Scientist: The target is an RlpA-like protein double-psi beta-barrel domain-containing protein.

Target sequence: MRLTRWSGVVAAAVIGLAFGTGTAHADIPIGKSMSGKATYYNDKGYGACGTLIDASSQDLVAVSPAWWTSANPNNDPLCKGISVQVTYQGKTIKVPVRDKCLSCDATHIDLSQTAFLKFAPLNVGVINGITWKFVK

Starting binder: QELSEEEKAAIFWRGLSTISHSEARQIANAFREMETEEEQEAYFQELVEKYPILSLLTLEDVKEGYRQIGWLQ

Co-folded model of the target and the binder:
């Protein structure tokens, strides 16, 4: 169960097949509620939006490759004022999209450590049964 | 015989699937902090010893993969 959080093979397949699939999106579905799971990460470095992030201390989220459309992720619409609103067990938070989660399927989000801690202790690892949506 | 851009990307992504997400980002951070291409090439050779699949790629192929993720400029 201690698998890596990402897979380059999955991301490459999404890039190669993004056009014409039901999960590849040219438009970000603002306000559309989705059901899925959240994991967390605590990396420091440049995120997919090209800005320096620290997932151990800053509230932010990485989302599936399925939602990214630009060849240069730094210029992607997701990087231009888009956040994820996440609800779990009656608690709701809003966190900016700053990164791509290479191993996430479409409805799986990877929260920064600080954002995840608002919902559960880190030893939980994965919270199932979240609802979330893209918001401005 | 020269690899296509699609083949290079597939090899890069397969390489990333073999290591932790944190390790993959730390590699990109290391490349970004190095001042010279000579330093980056030496580091790349260390990575190839550790991850033999990367021997199919050049330093520039790996850097381009990271640029497509957005972790390198």

All structures and binding effects here come from computer prediction, and none is measured.

The first round is E5→D, in the binder's first helix, where E5 has no steady target contact. What is the predicted effect on binding?

Colleague: Binding improves, and the mutation is kept. D5 packs against target W6, and the binder shifts, bringing its W13, H21 and E64 against target V14, L102 and R5, respectively. The shorter side chain may allow a closer fit.

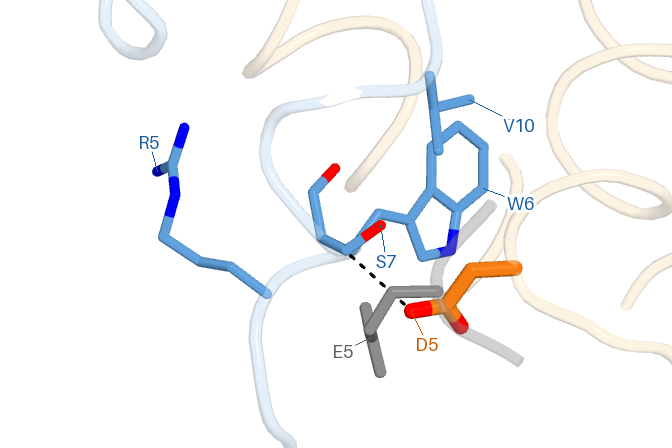
E5→D near target R5, W6, S7 and V10, with the old side chain gray, the new one orange and target residues blue. Here and below, any dashes link polar atoms that lie close in one sampled model; only those that persist from model to model count as bonds in the text.

Scientist: In helix 5, E64 rests on target R5 and W6 and hydrogen-bonds to the W6 backbone. Which way does E64→G push predicted binding?

Colleague: Sharply downward, leaving no reliable binding pose. Glycine removes the side chain and may also loosen the helix.

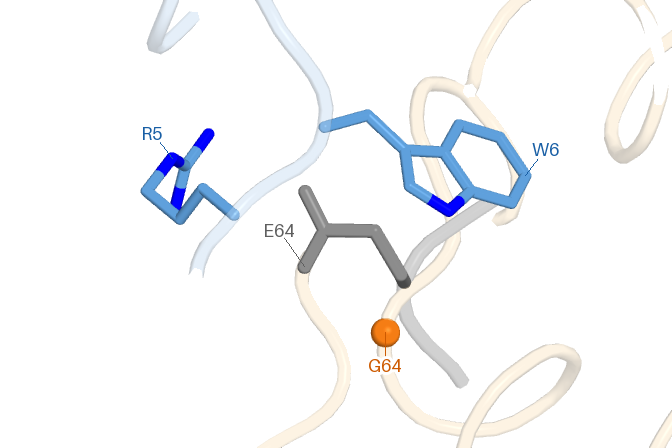
E64→G laid onto the earlier pose, with target R5 and W6.

Scientist: R25, in helix 2, lies against target D43 and G45, forms salt bridges with D43 and D99, and hydrogen-bonds to the Y46 backbone. Where does predicted affinity move with R25→Q?

Colleague: Far down, and the binder cannot be placed with confidence. Shorter, neutral glutamine cannot form salt bridges, so this acidic patch probably needs arginine's charge and reach.

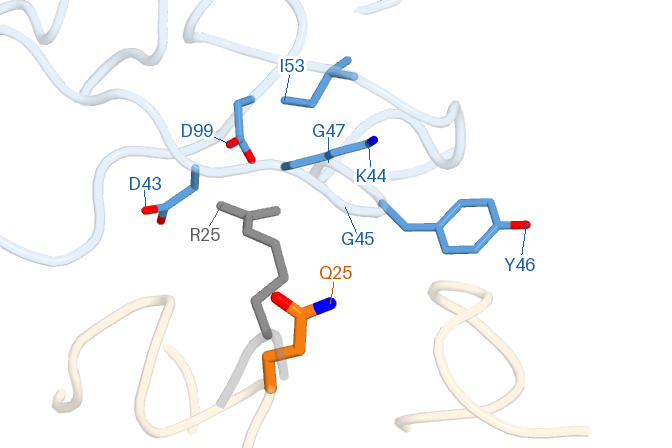
R25→Q with target D43, G45, Y46 and D99.

Scientist: Further along helix 2, R32 packs against target Y46. Is R32→N tolerated?

Colleague: Yes, and predicted affinity rises greatly, so it joins D5. N32 still meets Y46, as binder Q73 now does. Binder H21 gains a hydrogen bond to target D43, while E64 loses its bond to the W6 backbone. A smaller residue may leave room for the binder's tail beside Y46.

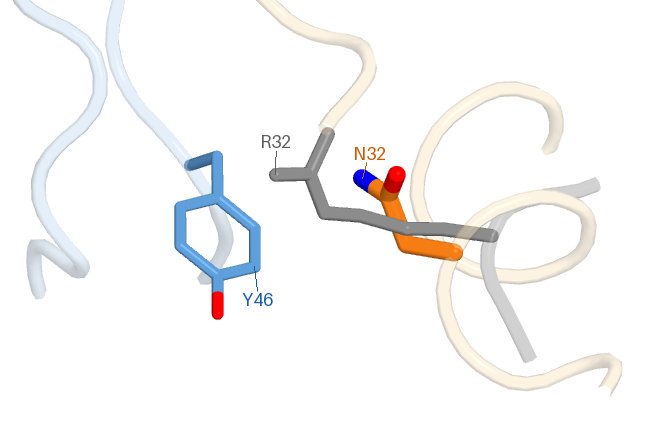
R32→N beside target Y46.

Scientist: E64 still touches target R5 and W6. How does E64→A fare against the best design so far?

Colleague: About equally in the prediction, so E64 stays. Alanine keeps only the W6 contact. The acid seems dispensable here, suggesting that glycine's problem was flexibility or having no side chain at all.

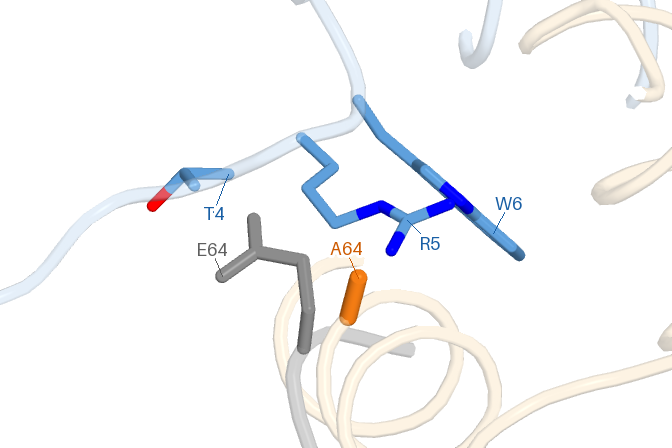
E64→A with target T4, R5 and W6.

Scientist: N29, in helix 2, hydrogen-bonds to the backbone of target K44. How would you characterise N29→T?

Colleague: Predicted binding suffers badly. Threonine touches target Y46 instead, and binder H21, Q68 and W71 lose their links to target L102, K100 and D99, respectively. Asparagine's amide probably helps align the wider interface.

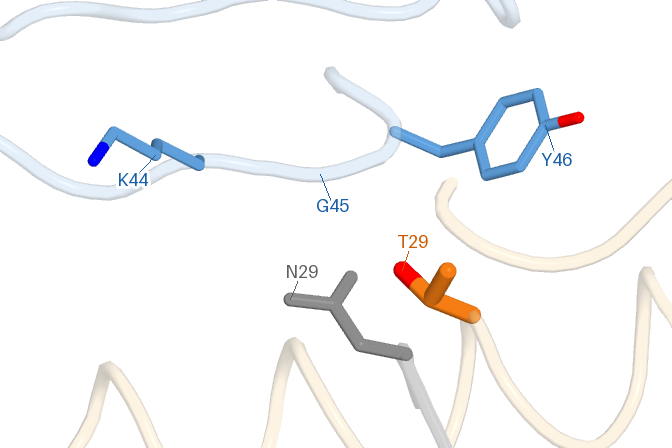
N29→T with target K44, G45 and Y46.

Scientist: The binder's last residue, Q73, lies against target Y46. In which direction does Q73→E push binding?

Colleague: Steeply downward in the prediction, with no dependable pose. The shape hardly changes, so the likely cause is negative charge, added next to the chain's own terminal carboxylate.

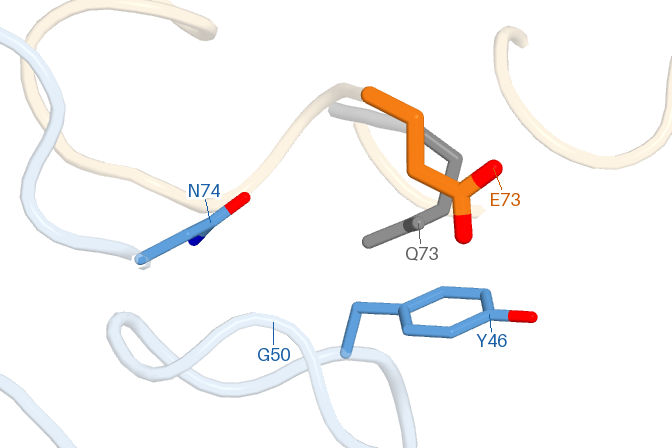
Q73→E laid onto the earlier pose, with target Y46, G50 and N74.

Scientist: A9, in helix 1, packs against target W6. Which way does affinity move with A9→I?

Colleague: It is predicted to fall, although isoleucine touches both W6 and target V10. Branching so near the backbone may make for an awkward fit.

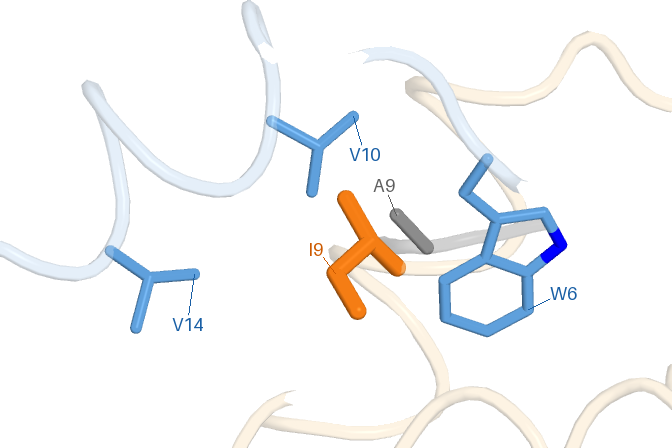
A9→I with target W6, V10 and V14.

Scientist: G65, in helix 5, only grazes target W6. Is G65→D tolerated without loss of affinity?

Colleague: No, a large loss is predicted. Aspartate finds no steady partner, the binder shifts, and its D5, K8 and A9 all leave W6. Glycine probably provides space that the tryptophan needs.

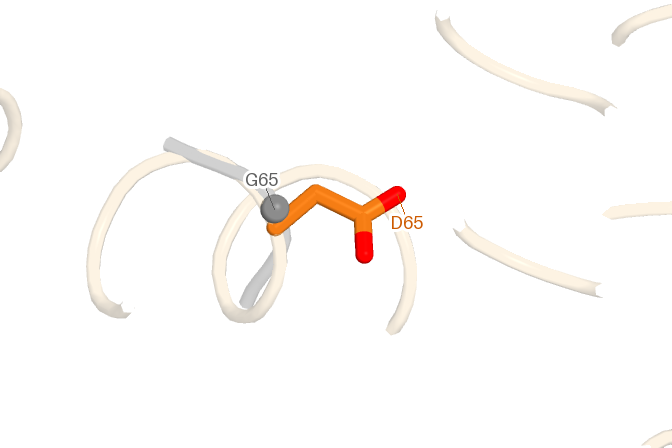
G65→D with the old binder laid onto the new pose and no target residue near enough to draw.

Scientist: F12, in helix 1, also packs against target W6. How does F12→Y compare with the best design so far?

Colleague: It is predicted to fare much worse. Tyrosine still touches W6, so the contacts don't explain it. Perhaps its hydroxyl is poorly accommodated in nonpolar surroundings.

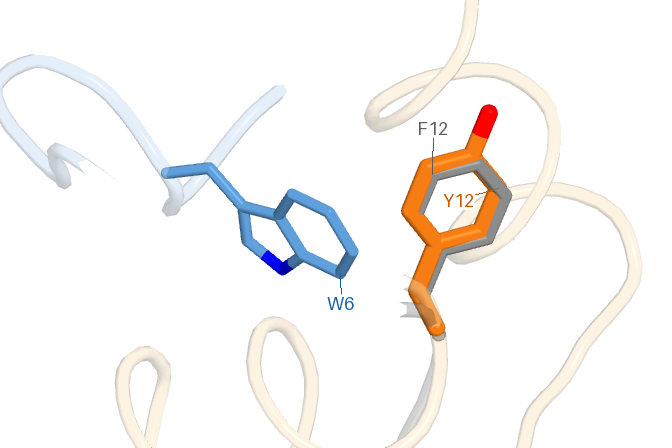
F12→Y beside target W6.

Scientist: Back at A9, which rests on target W6, what is the effect of A9→Q?

Colleague: Predicted binding is essentially unaltered, and alanine stays. Glutamine keeps the W6 contact. It is unbranched near the backbone and suits helices, so isoleucine's trouble was probably shape more than size.

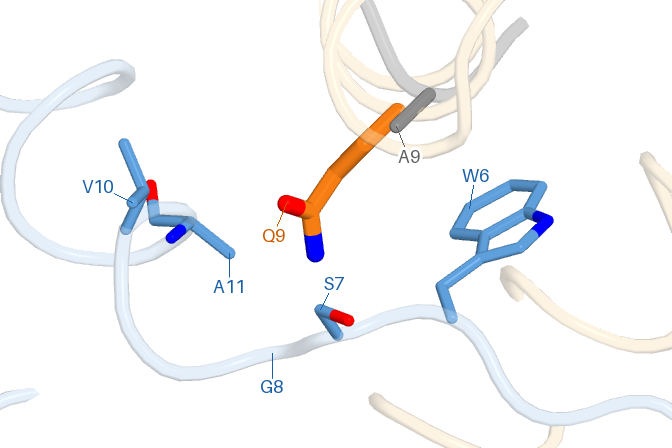
A9→Q with target W6, S7, V10 and A11.

Scientist: Where does binding go with Q73→F, given glutamine's contact with target Y46?

Colleague: Downward, by prediction. Phenylalanine makes no lasting contact, binder L72 takes over at Y46, and H21 loses its hydrogen bond to target D43. The rigid ring apparently cannot settle where glutamine did.

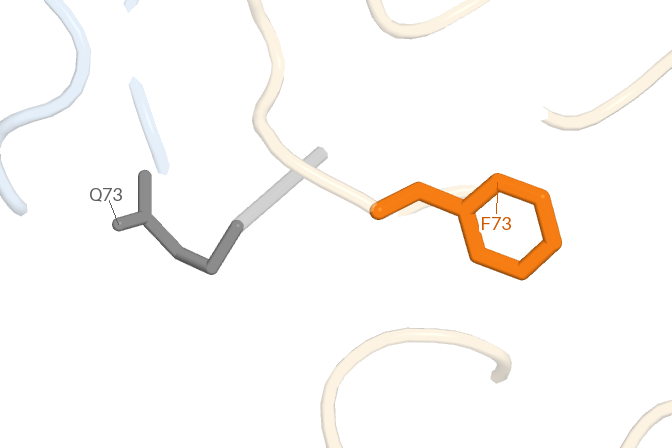
Q73→F with the old binder laid onto the new pose and no target residue near enough to draw.

Scientist: I69, in helix 5, packs against target L102. How does affinity move with I69→A?

Colleague: Predicted affinity drops steeply, even though binder E64 regains its bond to the target W6 backbone. Alanine still touches L102, but presumably buries much less of that hydrophobic side chain.

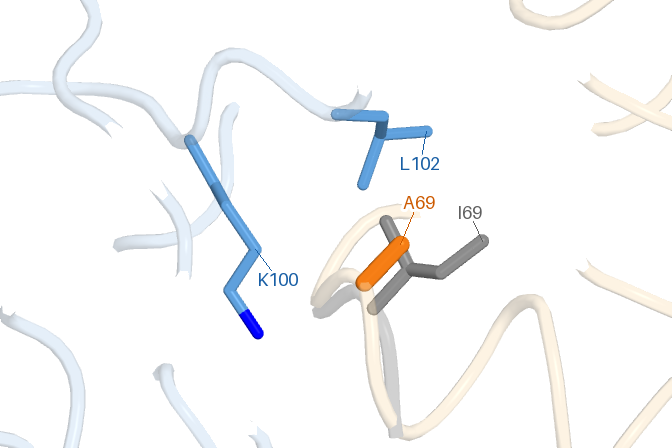
I69→A with target K100 and L102.

Scientist: H21, in helix 2, hydrogen-bonds to target D43 and packs against L102. Is H21→Q tolerated?

Colleague: Yes, predicted affinity even improves, and Q21 is carried forward with D5 and N32. It trades those contacts for a hydrogen bond to the L102 backbone, which a flexible amide may reach more comfortably than a ring.

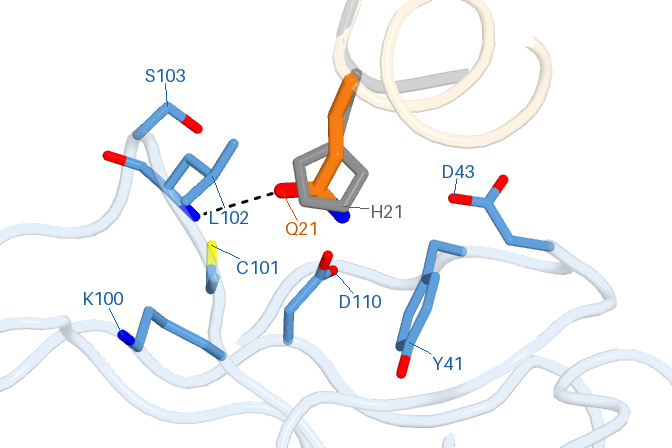
H21→Q with target D43, K100, L102 and S103.

Scientist: Q73 still lies against target Y46. How does Q73→R fare against the best design so far?

Colleague: The two are predicted to bind about equally, so glutamine remains. Arginine keeps the Y46 contact. Taken with glutamate and phenylalanine, this suggests the position suits a flexible polar side chain that is not acidic.

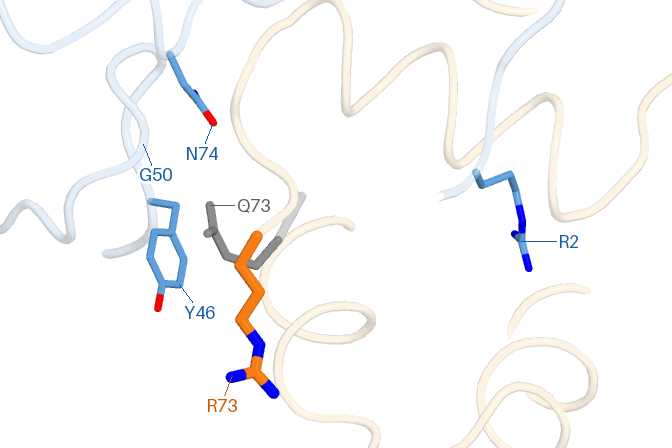
Q73→R with target R2, Y46, G50 and N74.

Scientist: R67, in helix 5, just brushes target P73. What does R67→K do to binding?

Colleague: Predicted binding is about the same, and arginine stays. Lysine has the same charge and the same faint contact, so little change makes sense.

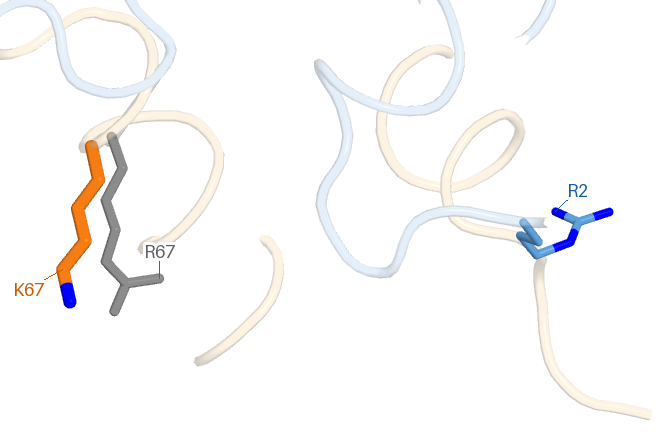
R67→K near target R2.

Scientist: L72, in the binder's tail, has no stable contact with the target. Which way does L72→Q push binding?

Colleague: Strongly downward in the prediction. Glutamine stays off the target too, and binder Q21 gains a hydrogen bond to the target K100 backbone, so the contacts give no explanation. Leucine may help hold the tail in place.

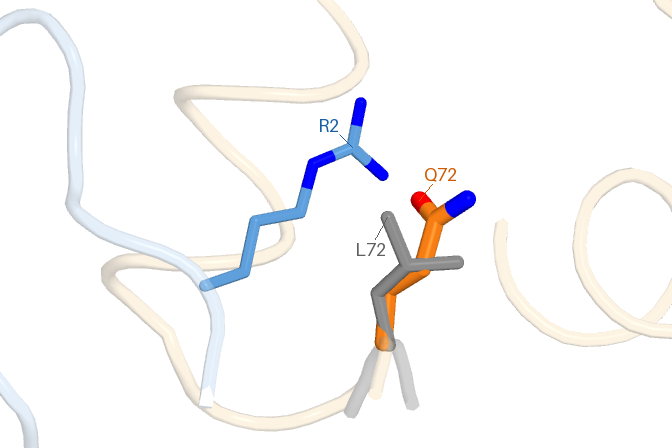
L72→Q near target R2.

Scientist: Which design is best overall?

Colleague: The one carrying E5→D, R32→N and H21→Q. It is predicted to bind far better than the starting binder, with a confidently modelled interface.

Final sequence: QELSDEEKAAIFWRGLSTISQSEARQIANAFNEMETEEEQEAYFQELVEKYPILSLLTLEDVKEGYRQIGWLQ

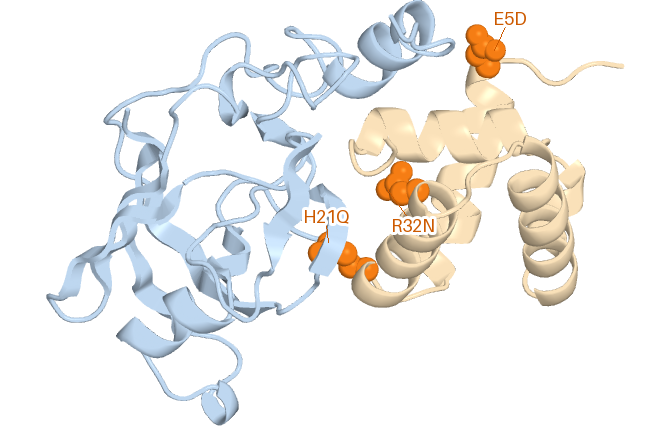
The final complex, with the target pale blue, the binder pale orange and side chains that differ from the start as orange spheres.

Scientist: What does this target want from a binder?

Colleague: The predictions favor a close fit around target W6, supplied by binder D5, K8, A9, F12, E64 and Q68, with glycine leaving room at 65. Alanine or glutamine serves at binder position 9, and glutamate or alanine at 64.

They also favor arginine at binder position 25 for target D43 and D99, and amides at 21 and 29 for the backbone of target L102 and K44. Target Y46 suits a compact asparagine at binder position 32, with glutamine or arginine at 73. Target L102 prefers a substantial hydrophobic partner in binder I69, with W71 alongside.

In the binder, the predictions argue against acids at 65 and 73, branching near the backbone at 9 and 29, glycine at 64, tyrosine at 12 and phenylalanine at 73. They also disfavor removing the charge at 25, shrinking I69, or making L72 polar, even though that leucine has no steady hold on the target.